Designing a minibinder against a DUF6036 domain-containing protein

An arginine on a loop, long, flexible and positively charged, is the most distinctive residue of the site on this target, a bacterial DUF6036 domain-containing protein. The rest of the site mixes charged, polar and hydrophobic side chains.

Target sequence: MGMDKQQLVDYFARVDQQLTQPAELLIYGSAAFILLDEENRTSLDLDVAGPYSKLDFDEFCQASRLAGLEVNPIDPGAPEHVEWISGARLCLAAPHTTETITLWQGRHLVVKTVGSADLVASKLIRYDPIDQGDVRYLVHQSRMTHDDVVKAVERLPAGFRQDALVRENLGNLAMDMKSWTKEA

Starting binder, 68 residues: MTEDERTDLRLRSTAGFYDALLRHYRRKLAGSSDPRRRRDIRASIRRVEGMAEQNRRELAAFRARVAQ

Here is the predicted structure of the unmutated complex.
Amino acid sequence: MGMDKQQLVDYFARVDQQLTQPAELLIYGSAAFILLDEENRTSLDLDVAGPYSKLDFDEFCQASRLAGLEVNPIDPGAPEHVEWISGARLCLAAPHTTETITLWQGRHLVVKTVGSADLVASKLIRYDPIDQGDVRYLVHQSRMTHDDVVKAVERLPAGFRQDALVRENLGNLAMDMKSWTKEA
Amino acid sequence: MTEDERTDLRLRSTAGFYDALLRHYRRKLAGSSDPRRRRDIRASIRRVEGMAEQNRRELAAFRARVAQ
Repeated sequence: MGMDKQQLVDYFARVDQQLTQPAELLIYGSAAFILLDEENRTSLDLDVAGPYSKLDFDEFCQASRLAGLEVNPIDPGAPEHVEWISGARLCLAAPHTTETITLWQGRHLVVKTVGSADLVASKLIRYDPIDQGDVRYLVHQSRMTHDDVVKAVERLPAGFRQDALVRENLGNLAMDMKSWTKEA
Repeated sequence: MTEDERTDLRLRSTAGFYDALLRHYRRKLAGSSDPRRRRDIRASIRRVEGMAEQNRRELAAFRARVAQ
């Protein structure tokens, strides 16, 4: 249950085959961590930052459906799907204020995400145990410092940047990072 | 799915997101005794409540239009 890296790559290839125009998909969440080689991870959702993606939405939705994933399906609890995220839900720094990472590239489709510190910052609104595992992986993989994440939090949309729980979890992360270093 | 169904789902999903976030904030508030922390959490609650109210109004307006 859920999609692993190979299934995501196969899906992107199938989408690419259906497209007639260039498409840039900016993703985050669990799928981005999987594509950055986090082991033992699957994801039910492919979280897409809609405002940061550059594509013909109707063409993409049709290509995605043909490739096996519905975009924002009606049925609650639908299996694997694409979640198109926009507006106030989007807890992710805009690409023009951060570097981006290319996760996959085909003939028409380019799949990107934001920088590693910005991915970690996107997890701080909840910072539940699953998020902590993802953050631990990426902090280690990128040799990230706490200051890198402090700067990334300043790049979040204003509503999240100023949020009391984001700030609290930034502090919790500092303690966790010290703990993770001792365990290593 | 139809365009109207997509819009309805988006507004409902956004409402669910705000409800979960408010529930999370309220738990943190109940577990805090520090006045500064409580003040900051209450400010976050007020911001999200405003956004949730706006979303509810948008959903109601959308459903009224579709029902005509």

All structures and binding effects here come from computing and assessing model interfaces, and none is measured. Each step applies script-chosen edits to the incumbent, the best binder so far. The starting binder cannot be placed on the target with confidence.

According to the structural model, E5->F + S13->R increases binding, and the result becomes the incumbent. Both edits lie in the binder's first helix. F5 rests on the target's I74, while R13 packs against target N72, hydrogen-bonds to the P73 backbone and forms a salt bridge with E83. Arginine's reach and charge plausibly outweigh its closeness to the target's positive R89, though either edit could supply the gain.

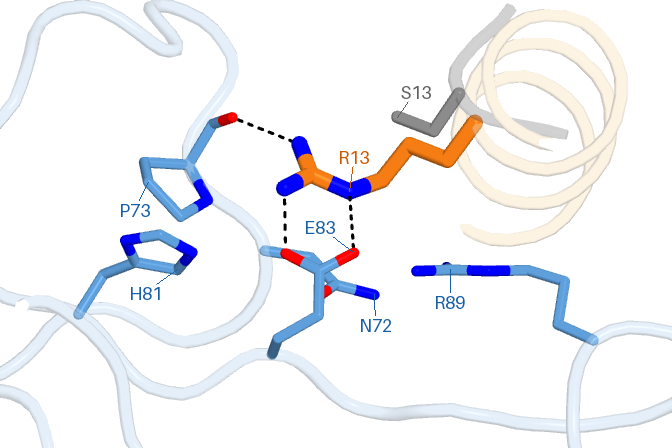
S13->R near target N72, P73, E83 and R89, with the old side chain gray, the new one orange and target residues blue. Throughout, dashed lines are the polar contacts of just the one model drawn; the text follows the consensus of the predictions, so the two can differ.

In the next step, R10->K + K28->Y is predicted to make the binder bind worse, and the incumbent stays. Position 10 only grazes target S86 either way. Y28 keeps the lysine's contact with target L165 and adds E168 and a hydrogen bond to N169. However, binder Y25 leaves target I125, and binder S44 loses its hydrogen bonds to D163 and A164, suggesting that the ring shifts the fit.

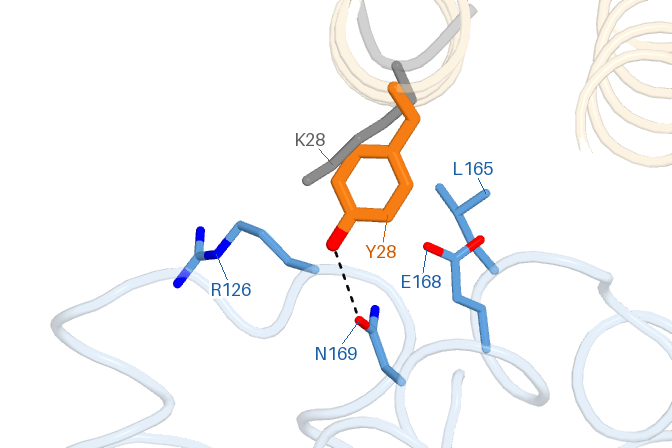
K28->Y beside target L165, E168 and N169.

The computed effect of R13->A + L21->Y on target engagement is a large reduction, so the pair is dropped. No reliable pose remains. Alanine cannot reproduce R13's polar contacts, and tyrosine may be too bulky where L21 meets target I125; either could be responsible.

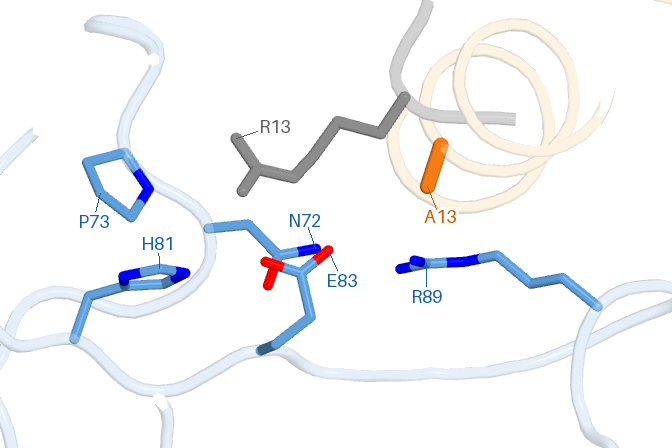
R13->A with target N72, P73, H81 and E83.

In the model, R10->H + A20->Q leaves binding about the same and is not kept. H10 turns a glancing contact with target S86 into a hydrogen bond, while Q20 finds no steady partner where alanine brushes target R126. Lost contacts at binder Y25 and S44 may offset the new bond.

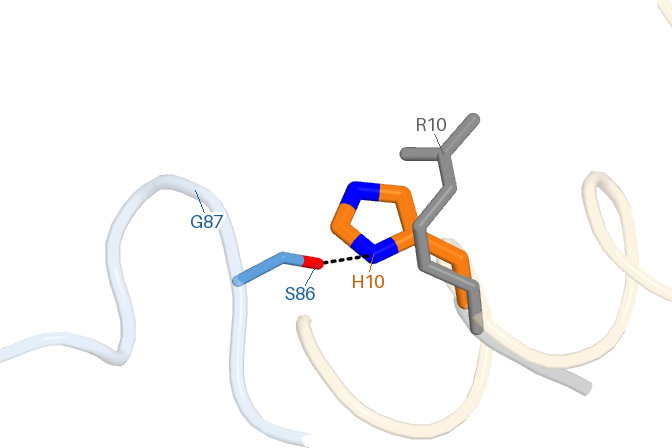
R10->H beside target S86 and G87.

With T14->N + Y25->R, the binder is predicted to bind far better, and this becomes the incumbent. N14 settles against target R89, which threonine hardly reaches, and binder Y18 now packs on R89 and hydrogen-bonds to its backbone. R25 replaces tyrosine's hydrogen bond to target D163 with a salt bridge, bonds to the I125 backbone and still lies against L165. A positive group seems well suited between an acid and a backbone carbonyl, but the two edits' contributions cannot be separated.

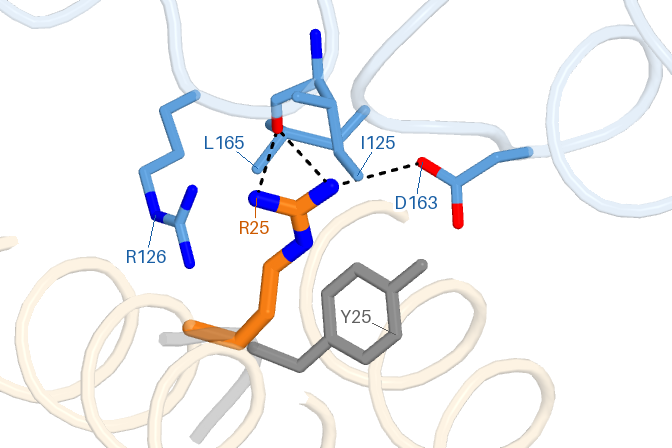
Y25->R among target I125, R126, D163 and L165.

For N14->D + Y18->F, predicted engagement is comparable to that of the incumbent, which stays. D14 adds a salt bridge to target R89. F18, lacking the hydroxyl, gives up the bond to that residue's backbone but packs on both A88 and R89. The gain and loss may cancel.

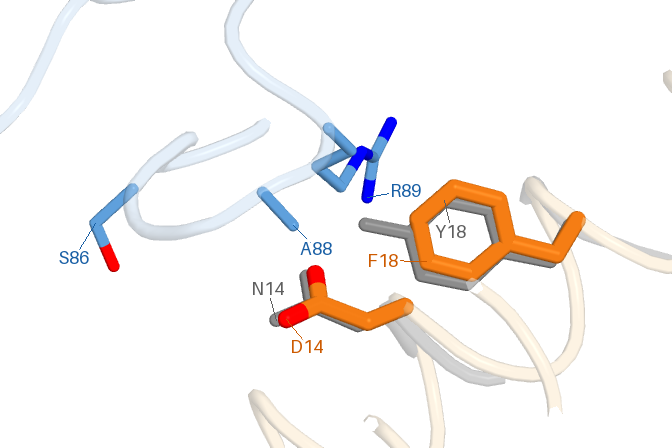
N14->D + Y18->F near target S86, A88 and R89.

The model has D40->N + I41->A, in the second helix, increasing binding, and both edits are carried forward. D40 holds a negative charge close to target E168. Neutral N40 hydrogen-bonds to E168 instead and keeps the packing on A164. Position 41 merely brushes target L165 before and after. Relief of repulsion is the likelier explanation, although neither edit is tested alone.

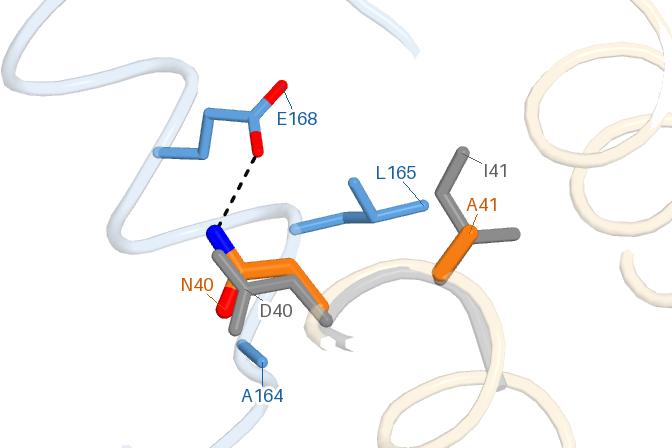
D40->N + I41->A beside target A164, L165 and E168.

R13->M + L21->E is expected to make the binder bind far worse, and is discarded. Methionine still touches target N72 but loses arginine's polar links to P73, H81 and E83. E21 trades leucine's packing on target I125 and R126 for a salt bridge with R126, and binder Y18 loses hold of R89. The new charge pair apparently cannot repay these losses.

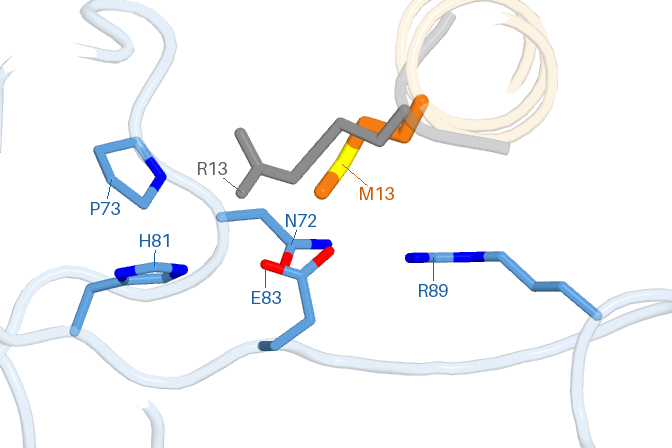
R13->M with target N72, P73, H81 and E83.

The effect of F17->Y + R25->K on modelled engagement is a reduction, so the incumbent stands. Y17 keeps the contact with target R89 but loses F160. K25 retains the salt bridge to target D163 without the I125 backbone bond, and binder R47 parts from target Q162. Charge alone may not be enough at 25, or the added hydroxyl at 17 may suit a hydrophobic neighbour poorly.

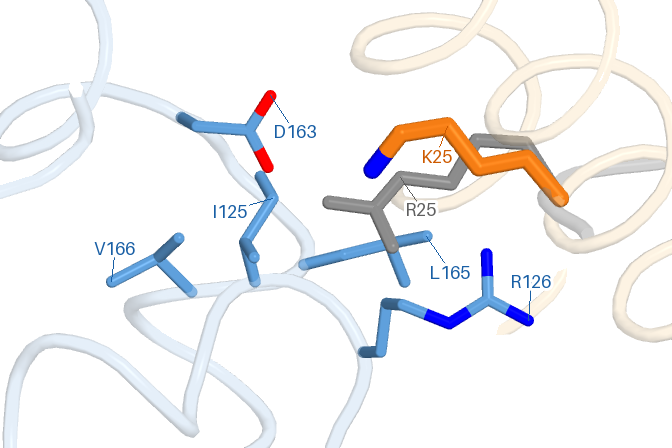
R25->K among target I125, D163 and L165.

By the model's account, R13->V + A20->I decreases binding, and it is set aside. Short, branched valine only skims target E83 and R89, forfeiting arginine's hydrogen bonds and salt bridge. I20 makes as little of target R126 as alanine does, so the loss probably arises at 13.

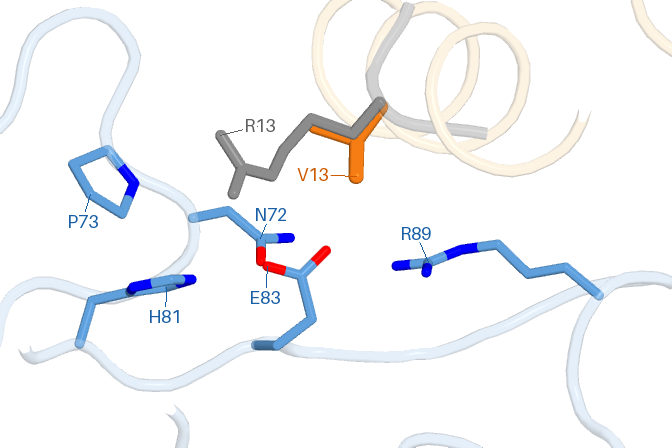
R13->V near target N72, E83 and R89.

Given R10->Q + R47->L, the binder is predicted to bind much as before, and the incumbent remains. Q10 hydrogen-bonds to target S86 and the W84 backbone, where arginine only grazes S86. L47 keeps the packing on target D163 but loses both packing and a hydrogen bond at Q162. Polar contacts gained on one helix may balance those lost on the other.

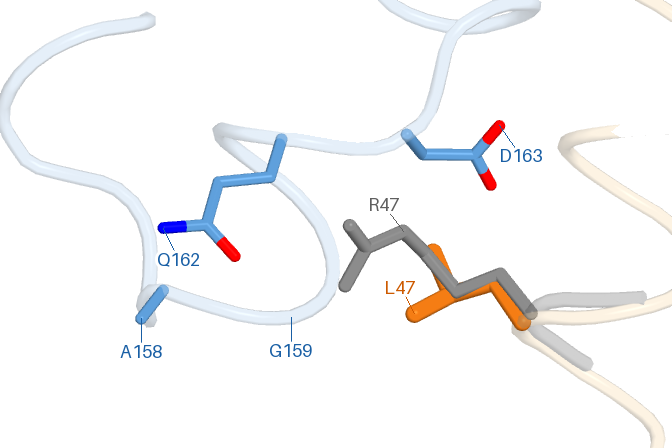
R47->L beside target Q162 and D163.

With N14->Y + R25->M, computed engagement falls far below the incumbent's, and the edits are rejected. The variant has no dependable pose from which to read contacts. Methionine cannot form R25's salt bridge to target D163, and tyrosine might crowd the target loop where N14 meets R89.

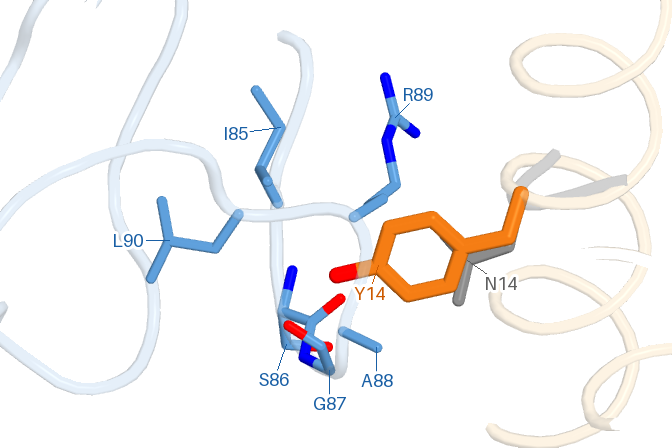
N14->Y, laid onto the earlier design's pose, near target S86, A88 and R89.

According to the model, Y18->F + R25->F decreases binding, leaving the incumbent in place. F18 again loses the bond to the target's R89 backbone. F25 packs on target I125 and L165 without arginine's polar bonds, and the binder's H24 and R47 lose hydrogen bonds to target D128 and Q162. Since F18 is tolerated alongside D14, position 25 is the stronger suspect.

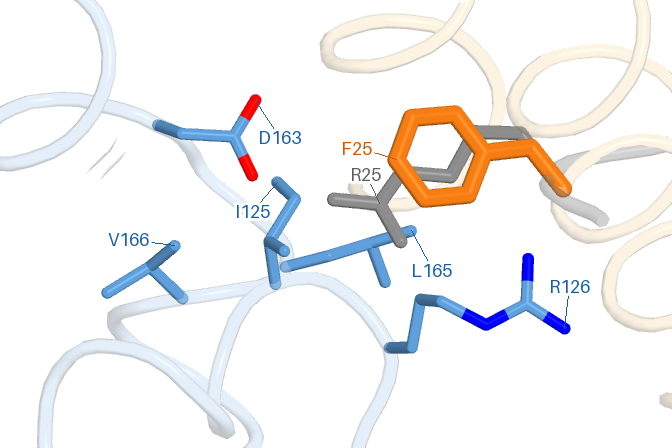
R25->F among target I125, D163 and L165.

L9->V + R37->T is expected to make little difference to binding and is not adopted. V9 keeps leucine's contact with target N72 and adds I74. T37 exchanges a salt bridge to target E168 for a hydrogen bond and packing. Both smaller residues keep their partners, which may explain the tolerance.

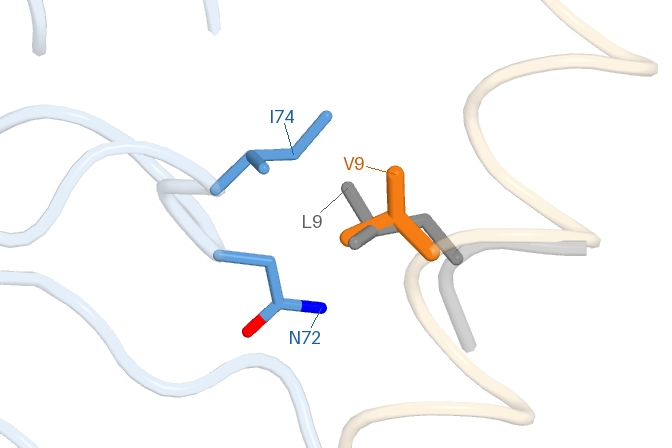
L9->V beside target N72 and I74.

The predicted effect of L21->E + K28->F is reduced engagement, and the incumbent holds. F28 lies against target L165 as lysine does. E21 again swaps packing for a salt bridge with target R126, and binder Y18 again detaches from target R89. That recurrence suggests glutamate at 21 disturbs the seating of the first helix.

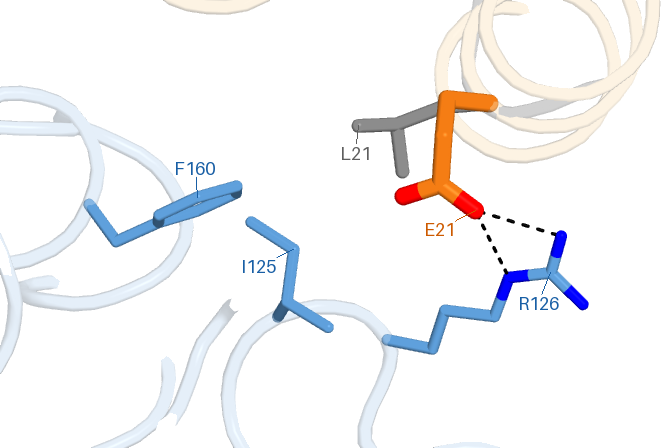
L21->E near target I125, R126 and F160.

In the model, F5->Y + R47->L leaves binding essentially unaffected, and neither edit is kept. Either ring at position 5 rests on target I74. L47 once more loses target Q162 while staying on D163, which suggests that the Q162 contact is dispensable.

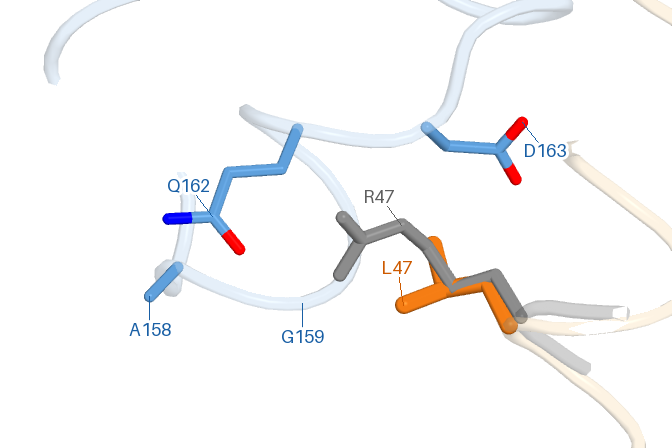
R47->L with target A158, G159, Q162 and D163.

The best design overall carries E5->F + S13->R + T14->N + Y25->R + D40->N + I41->A. It has a confidently modelled interface and is predicted to bind far better than the start.

Final sequence: MTEDFRTDLRLRRNAGFYDALLRHRRRKLAGSSDPRRRRNARASIRRVEGMAEQNRRELAAFRARVAQ

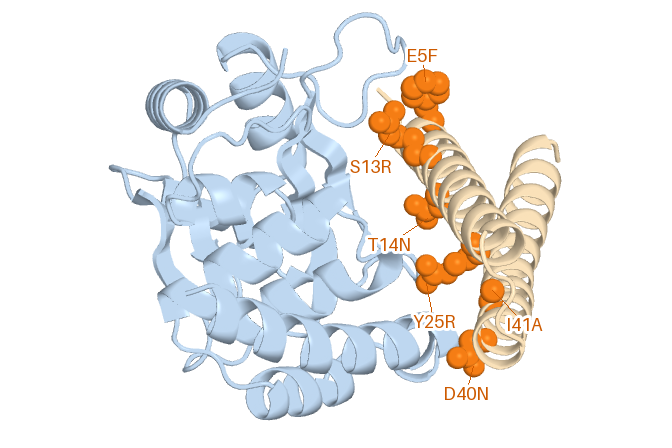
The whole final complex, with the target pale blue, the binder pale orange and side chains that differ from the start as orange spheres.

The predictions favor a first helix anchored by arginines at 13 and 25, each pairing with a target acid, E83 or D163, while also bonding to backbone. Every step that replaces either arginine fares worse, although edits always come in pairs, so individual roles are inferred. Around these anchors, the favored binder has an aromatic ring at 5 for target I74, a compact polar residue at 14 and rings at 17 and 18 for target R89, and leucine at 21 for target I125 and R126. On the second helix, a neutral hydrogen-bonding residue at 40 suits target E168. The binder's R6, H24, S44 and M51 also contact the target but are never varied, while positions 9, 10, 37 and 47 appear to accept some change.

The predictions argue against hydrophobic replacements at 13 or 25, an acid at 40 facing target E168, and glutamate at 21 despite its salt bridge. Less certainly, they disfavor lysine at 25, tyrosine at 14, 17 or 21, and aromatic rings at 28.